The target is a bacterial GTP cyclohydrolase: MFLVLTTYAKGMEEVDKFLPAHSAFLDKYYAQKKIIFSGRRNPRVGGAILFRVETEDEVKAILAEDPFRVNGITECEYYEIIPTKYDEEFAGFLPSRRRTLAVRKGGA

The starting binder is a nanobody, numbered sequentially along its chain: EVQLQASGGGLVQAGGSLRLSCAASRSLSDFYYMGWYRQAPGKQRELVASIFDDGTKNYPDSVKGRFAISRDNAENTVYLQMNSLKPEDTAVYYCNTMAYGGGNFWGQGTQVTVSS

Backbone model:
Amino acid sequence: MFLVLTTYAKGMEEVDKFLPAHSAFLDKYYAQKKIIFSGRRNPRVGGAILFRVETEDEVKAILAEDPFRVNGITECEYYEIIPTKYDEEFAGFLPSRRRTLAVRKGGA
Amino acid sequence: EVQLQASGGGLVQAGGSLRLSCAASRSLSDFYYMGWYRQAPGKQRELVASIFDDGTKNYPDSVKGRFAISRDNAENTVYLQMNSLKPEDTAVYYCNTMAYGGGNFWGQGTQVTVSS
């Protein structure tokens, strides 16, 4: 799962100009179940997007469609997050990942 | 589903004032963003005012000091007060809202024509 922190590289006039198009881009990927949440940072310096995808390359391909990226509005920082603890209600948002199962004793 | 009804446009002489209204079919507390945009023939749609749920407002330099965005939660309505109008303010004005949990909604637009 990937957390992307965005920082605005242009003034708020340019940000708000493209905000509706950016919102529509997010809706597309919410519909595909590839975004878990997105939000405005406070103070308003950028945003955050949590992606339910397996690779950073996929995140970058998705963000290449973002009107904020296309128009140079945001700079992005990418962080792969391996969830090690989470609320029970969050479990359904976790991406599928191959796991090494615990070694089982022979028997039975 | 959100319906937005923009109204209050019309013909006005340069130097005059108009107040645009955008009535929402849901409580304004459902929205984290409300904005007014305008589009003149042959031009791209541009921001003229925005307000966030925390009351933070933004204006481009072309209208700063002349236009004021506000909201009335009791009436579920967002306003754009336009003062000192100029012929270059002539455009169709659209309201936009973005809801918590998703959704990006546009009103039908209202024509503002400023004569010299």
């Amino acid at each position: 799962m990937f957390l992307v922190l965005t920082t605005y590289a242009k003034g708020m006039e340019e940000v708000d100009k493209f905000l509706p198009a950016h919102s529509a881009f997010l809706d597309k990927y919410y519909a595909q179940k590839k975004i878990i949440f997105s939000g405005r940072r406070n103070p308003r310096v950028g945003g955050a997007i949590l992606f339910r995808v397996e690779t950073e390359d996929e995140v970058k391909a998705i963000l290449a469609e973002d009107p904020f990226r296309v128009n140079g509005i945001t700079e992005c920082e990418y962080y792969e997050i391996i969830p090690t603890k989470y609320d029970e209600e969050f479990a359904g948002f976790l991406p599928s990942r191959r796991r090494t199962l615990a070694v089982r004793k022979g028997g039975a | 589903e959100v319906q937005l009804q923009a109204s209050g446009g019309g013909l006005v002489q340069a130097g005059g004032s108009l107040r645009l209204s955008c009535a929402a079919s849901r409580s304004l507390s459902d929205f984290y963003y409300m904005g007014w945009y305008r589009q003149a023939p042959g031009k791209q749609r541009e921001l003229v005012a925005s307000i966030f749920d925390d009351g933070t407002k933004n204006y481009p330099d072309s209208v700063k000091g002349r236009f004021a965005i506000s909201r009335d939660n009791a009436e579920n309505t967002v306003y754009l007060q336009m003062n000192s109008l100029k012929p270059e303010d002539t455009a169709v004005y659209y309201c936009n809202t973005m809801a918590y949990g998703g959704g990006n909604f546009w009103g039908q637009g209202t024509q503002v024509t400023v004569s010299s």

All structures and binding effects described here are computed predictions, not measurements.

The first variant makes the replacement M98->Y in the binder's CDR3, where methionine lies against the target's helical residues L19, P20 and S23. It ranks far lower than the starting design and cannot be placed reliably on the target. A rigid aromatic ring probably does not fit where a flexible chain did.

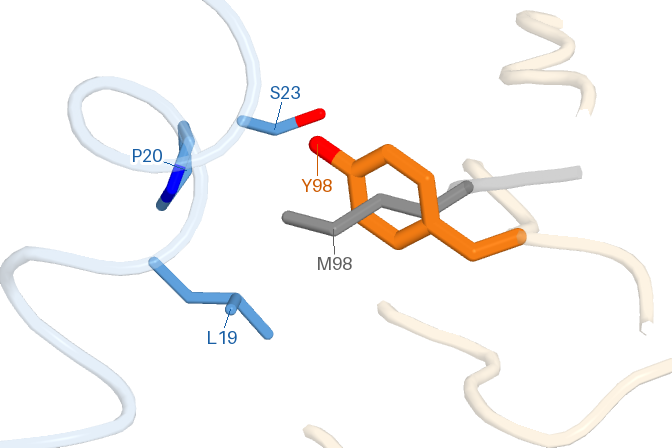
M98->Y beside target L19, P20 and S23, with the old side chain gray, the new one orange and target residues blue. Only one of the repeated predictions is pictured each time, with dashes for its possible hydrogen bonds; a bond that most other predictions lack is treated as absent in the text.

Next comes F52->K in CDR2, where phenylalanine rests against the target's R40 and R44. This variant comes out behind in the prediction, and its position on the target is uncertain. A positive charge beside two arginines is a likely source of repulsion.

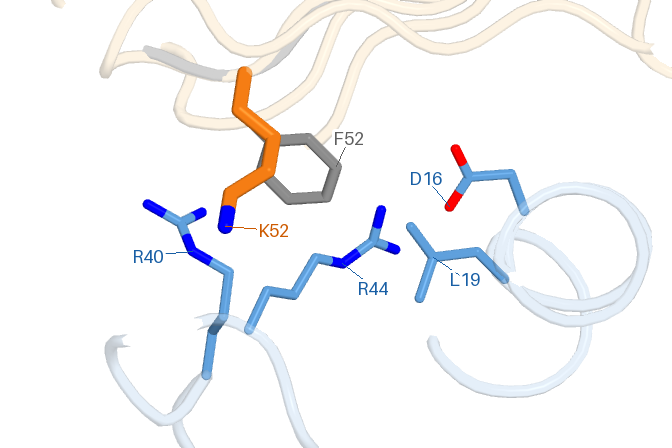
F52->K, overlaid on the earlier pose, with target D16, L19, R40 and R44.

Y33->M and N104->F arrive together. In CDR1, Y33 touches target L19, while N104 in CDR3 contacts target P20 and S23 and hydrogen-bonds to the P20 backbone. The ranking is essentially unchanged, so the starting design stays. M33 still reaches L19, and F104 gives up the hydrogen bond to lie against S23 and A24. Gains and losses may roughly cancel.

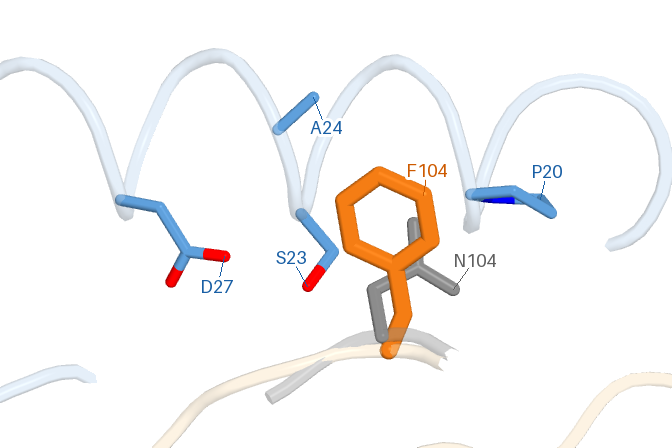
N104->F with target P20, S23, A24 and D27.

M98->L returns to the methionine facing target L19, P20 and S23. The variant ranks higher and becomes the best design so far. Leucine touches the same residues, while binder Y33 gains a hydrogen bond to the target's D16 backbone and binder Y37 reaches target K17. A compact, less flexible hydrophobic side chain may let the surrounding residues settle closer to the helix.

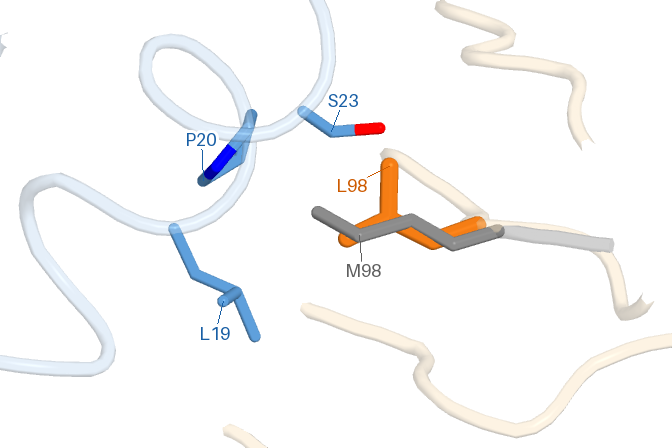
M98->L with target L19, P20 and S23.

On this L98 design, Y32->I is paired with N96->V. Y32 in CDR1 only grazes target S23 and R40, and N96 in CDR3 sits against target P20. The pair falls far behind in the prediction, with no dependable binding geometry. Branched hydrophobic side chains may fit poorly here, but either replacement could be responsible.

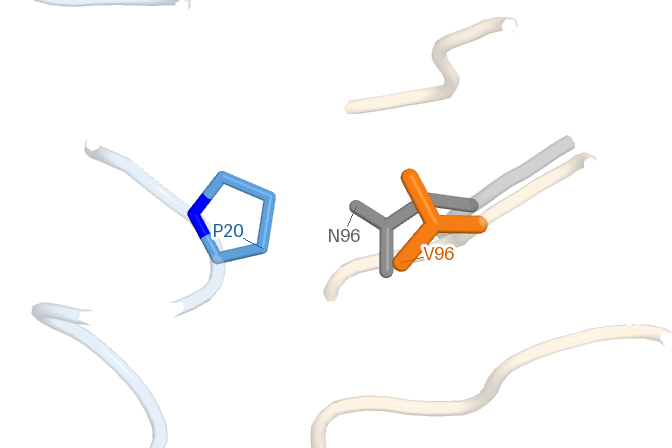
N96->V with target P20.

Y33->S shrinks a binder tyrosine that now contacts target D16 and L19 and hydrogen-bonds to the D16 backbone. It ranks about level with the best design so far and is not kept. Serine only brushes L19, which suggests that the ring and its hydrogen bond contribute little overall.

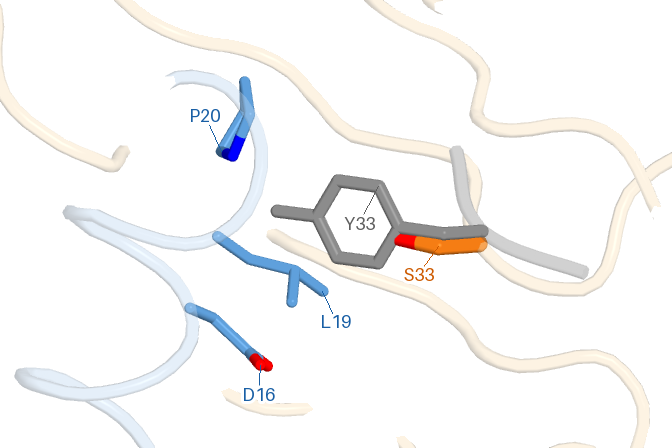
Y33->S with target D16, L19 and P20.

The following variant combines L28->I, at a CDR1 position with no lasting target contact, and L98->G, which removes the side chain facing target L19, P20 and S23. The prediction hardly moves, and L98 stays. Neither new residue holds a contact, but binder K64 forms a salt bridge with target E13, binder F52 reaches target D16, and binder N104 regains target S23. These shifts may compensate, so filling position 98 appears less important than not overfilling it.

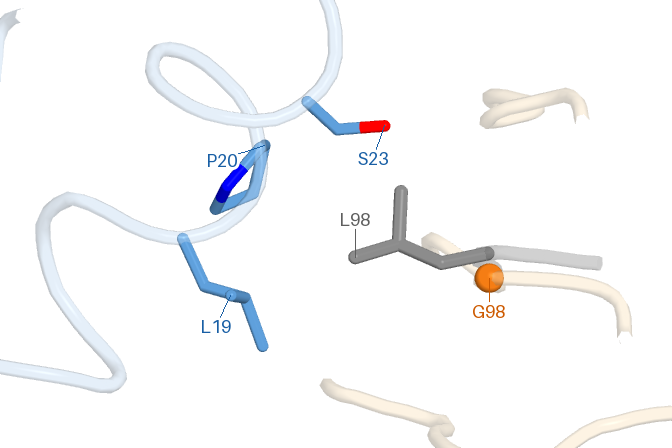
L98->G with target L19, P20 and S23.

F52->L changes the CDR2 ring, which at this stage touches target L19, R40 and R44. Leucine comes out ahead in the prediction and joins L98 in the best design so far. It retains contact with R44, and binder N58 hydrogen-bonds to the target's M12 backbone. A smaller uncharged side chain may fit better beside the arginines, helping CDR2 settle without the charge that lysine brought.

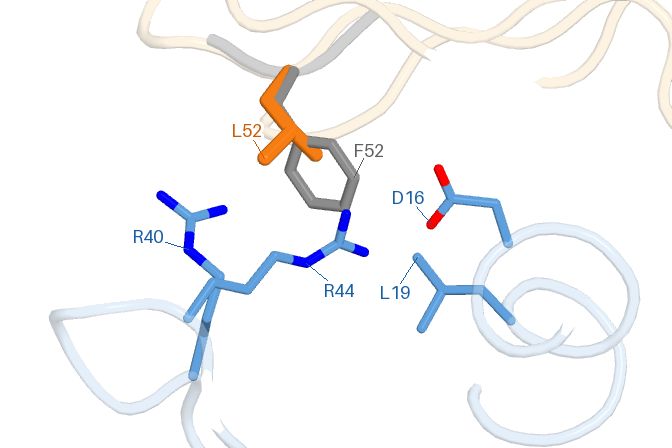
F52->L with target D16, L19, R40 and R44.

K57->T alters a CDR2 residue that has no regular partner on the target. The variant ranks about the same and is set aside. Threonine finds no partner either, and the hydrogen bond from binder Y33 to the target's D16 backbone disappears, apparently at little cost.

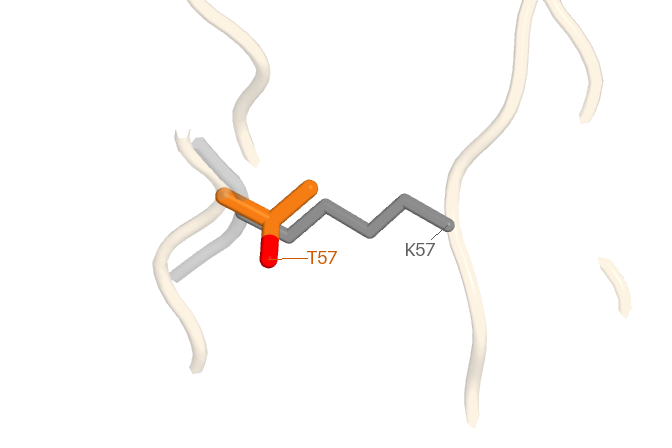
K57->T, with no target residue close enough to be drawn.

In D53->G, the residue replaced is the CDR2 aspartate that forms a salt bridge with target R40. The result is a far lower rank and no well-defined complex. Glycine cannot pair with the arginine and may also loosen the loop. The salt bridge probably helps anchor the binder.

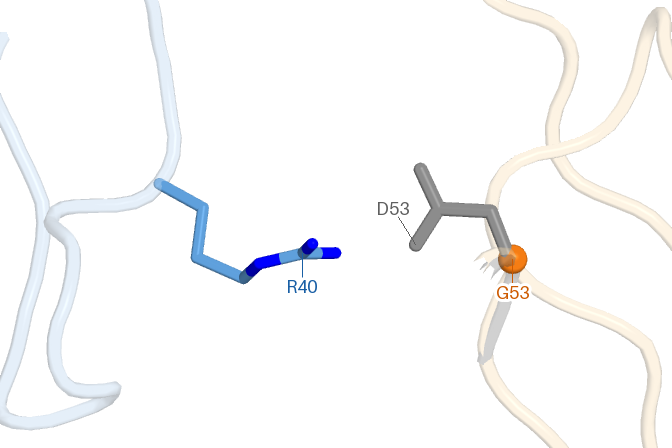
D53->G, overlaid on the earlier pose, with target R40.

Y32->M replaces the CDR1 tyrosine that lightly touches target S23 and R40. This one ranks lower. Methionine only skims R40, binder Y33 loses its hydrogen bond, and binder P60 gains contact with target E13. These small changes do not clearly explain the drop, though the ring may help shape its loop.

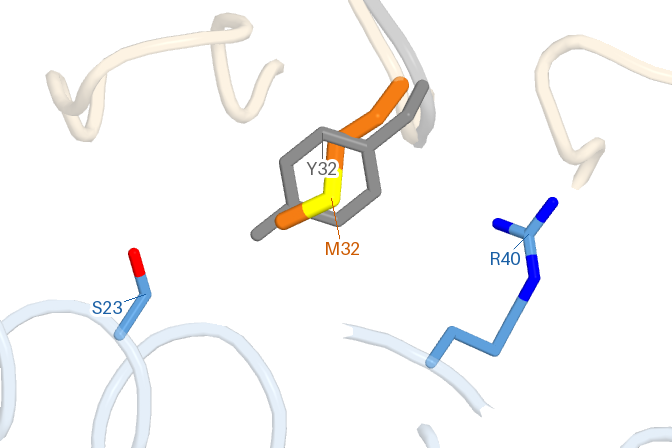
Y32->M with target S23 and R40.

D53->E and D54->N change neighboring CDR2 aspartates, the first salt-bridged to target R40 and the second just within its reach. Together they come out far behind, and the prediction settles on no clear placement. Keeping a negative charge at 53 is not enough in this pair. Glutamate may be too long, or the charge lost at 54 may matter.

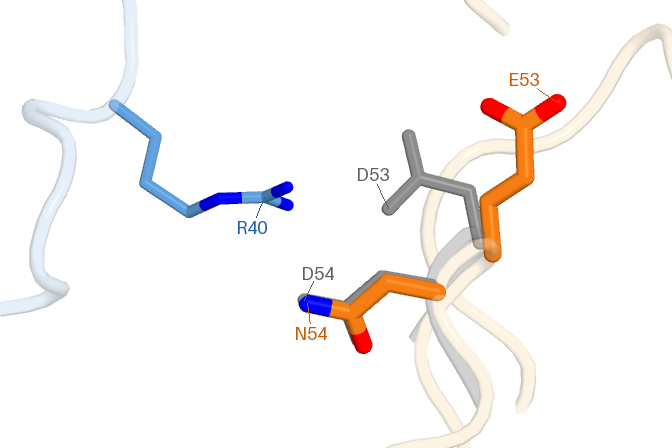
D53->E and D54->N, overlaid on the earlier pose, with target R40.

Another variant joins S50->A with N96->S. In CDR2, S50 hydrogen-bonds to target D16, while binder N96 lies against target P20. It ranks far below the best design so far. Both smaller residues keep only faint contact with their partners, although binder N104 leans onto P20. Losing the hydroxyl that served D16 is a plausible cause, but its effect cannot be separated from the change at 96.

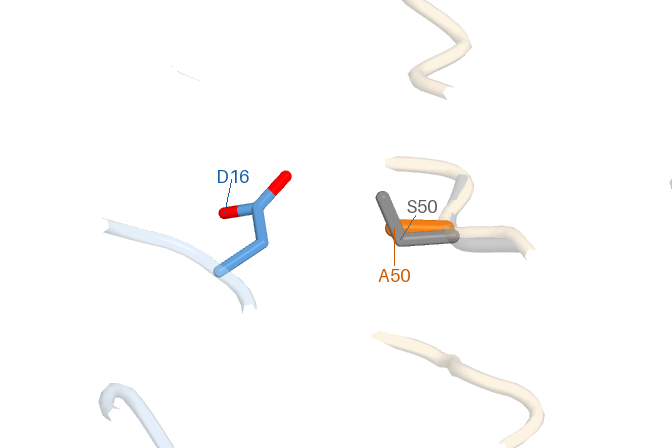
S50->A with target D16.

D53->T comes with N58->T. D53 pairs with target R40, and N58 in CDR2 touches target M12 and E13 while hydrogen-bonding to D16 and the M12 backbone. The rank drops steeply, and the binder's orientation is unresolved. Threonine lacks aspartate's charge and asparagine's reach, so both sets of polar contacts may suffer.

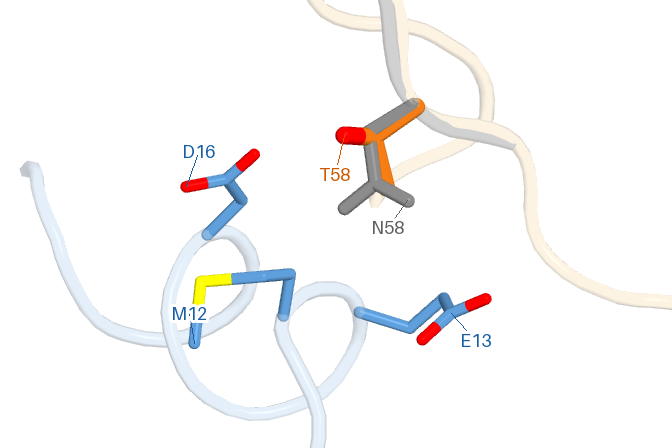
N58->T, overlaid on the earlier pose, with target M12, E13 and D16.

Y33->I accompanies G102->L. Y33 touches target D16 and L19 and hydrogen-bonds to the D16 backbone, whereas G102 in CDR3 has no stable contact. The variant comes out behind in the prediction. I33 keeps only L19 and L102 gains nothing, while binder N58 loses target M12 and binder L98 loses target P20. Since serine was tolerated at 33, isoleucine's branching or the loss of a flexible glycine is a likelier cause than the missing ring.

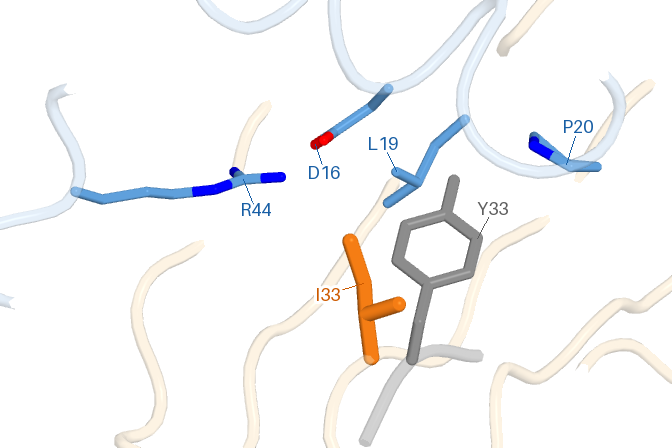
Y33->I with target D16, L19, P20 and R44.

L52->W and N58->W put tryptophans into CDR2, replacing the leucine against target R44 and the asparagine that engages target M12, E13 and D16. This combination ranks far lower. W52 spreads across M12, D16, L19, R40 and R44 and even hydrogen-bonds to D16, but W58 touches only E13. The broader contact at 52 seems unable to offset crowding or the loss of N58's hydrogen bonds.

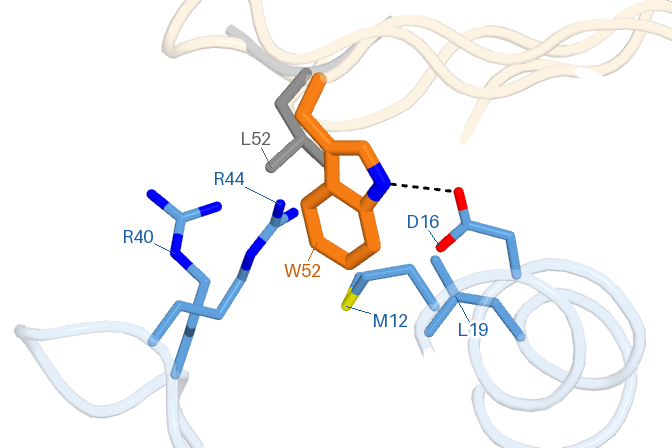
L52->W with target M12, D16, L19, R40 and R44.

M34->S in CDR1 and Y100->F in CDR3 change residues that make no sustained contact with the target. The pair comes out ahead in the prediction, and both are carried into the best design so far. Neither new residue engages the target, and binder Y33 loses its hydrogen bond, so the contacts do not explain the gain. An indirect effect on loop shape, from either replacement, is possible.

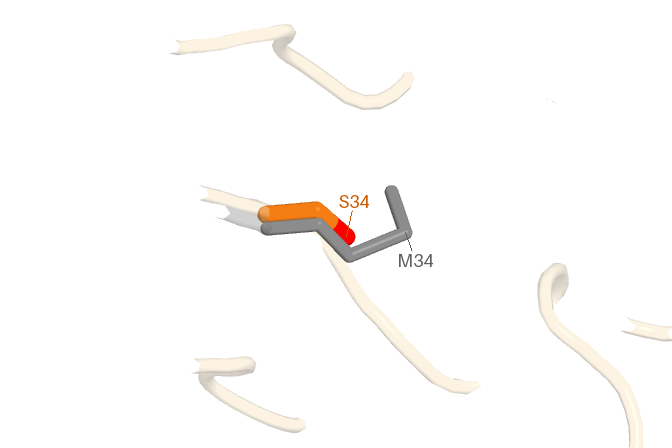
M34->S, with no target residue close enough to be drawn.

On that design, S50->K and N104->Y replace the hydrogen-bond partners of target D16 and the target's P20 backbone, respectively. The variant lands far behind, without a trustworthy docking arrangement. Lysine could in principle pair with D16 but may be too long for the space. Tyrosine may also contribute, although phenylalanine at 104 was tolerated in an earlier pair.

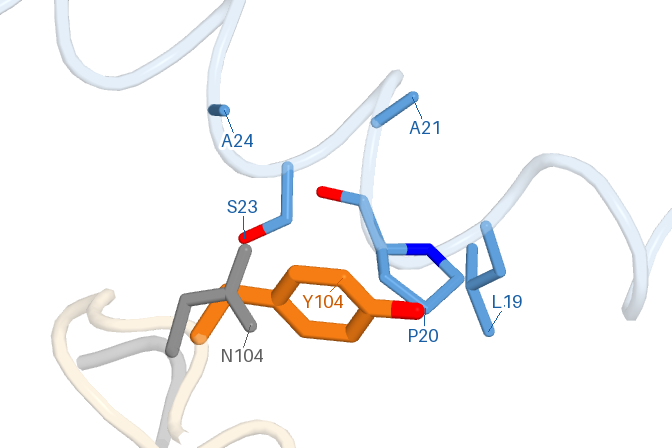
N104->Y, overlaid on the earlier pose, with target L19, P20, A21, S23 and A24.

S50->M changes only the binder serine that touches and hydrogen-bonds to target D16. It ranks far lower. Methionine still contacts D16 but cannot supply that bond, and binder L47 and N58 lose their close fit against target E13 and M12, respectively. Binder Y33 regains its hydrogen bond without rescuing the design. Taken with the alanine and lysine variants, this points to a need for a small hydrogen-bond donor.

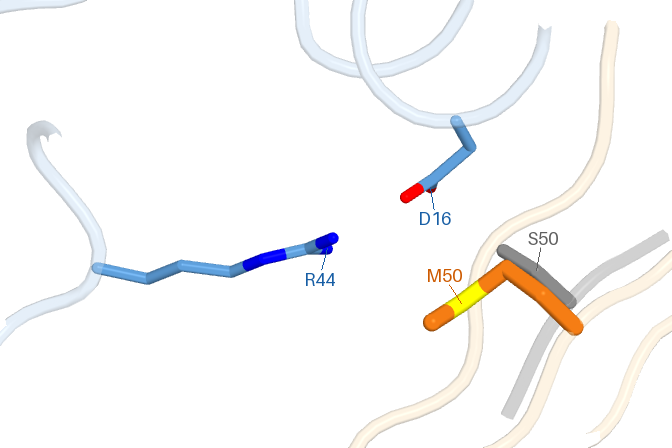
S50->M with target D16 and R44.

The best design overall carries M34->S, F52->L, M98->L and Y100->F. It ranks far higher than the start, and its predicted interface is moderately confident: EVQLQASGGGLVQAGGSLRLSCAASRSLSDFYYSGWYRQAPGKQRELVASILDDGTKNYPDSVKGRFAISRDNAENTVYLQMNSLKPEDTAVYYCNTLAFGGGNFWGQGTQVTVSS

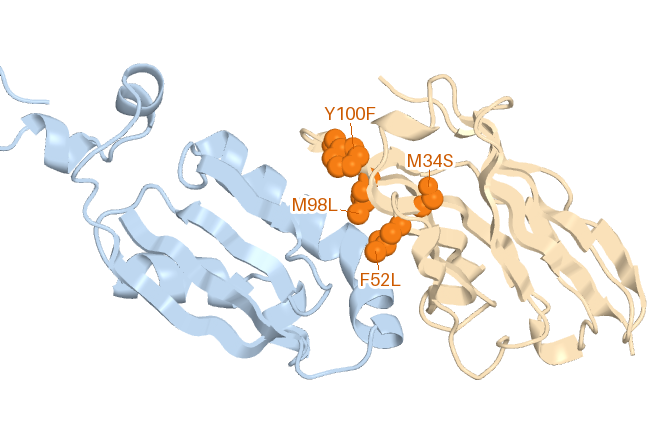
The final complex, with the target pale blue, the binder pale orange and side chains that differ from the start as orange spheres.

The predictions favor a binder that covers the target's helical surface from M12 to S23 and reaches across to R40 and R44. Around target D16, they favor a small hydroxyl at binder position 50 and an asparagine at 58, which also bonds to the M12 backbone. Target R40 is best served by aspartate at 53, with a medium-sized hydrophobic residue such as leucine at 52. Every variant that changed 50, 53 or 58 ranks far lower, although 58 was never changed alone.

Against target L19, P20 and S23, leucine is favored at binder position 98, with N96 retained beside P20. Framework residues Y37, L47, P60 and W106 complete the modelled surface, but none was varied. Binder positions 33, 57 and 104 tolerate some change, while Y32 is worth keeping despite its light contact. S34 and F100 are favored as a pair, for reasons the contacts leave open.

The predictions argue against a positive charge at 52, tyrosine at 98, long side chains at 50, and trading well-placed polar contacts for sheer bulk.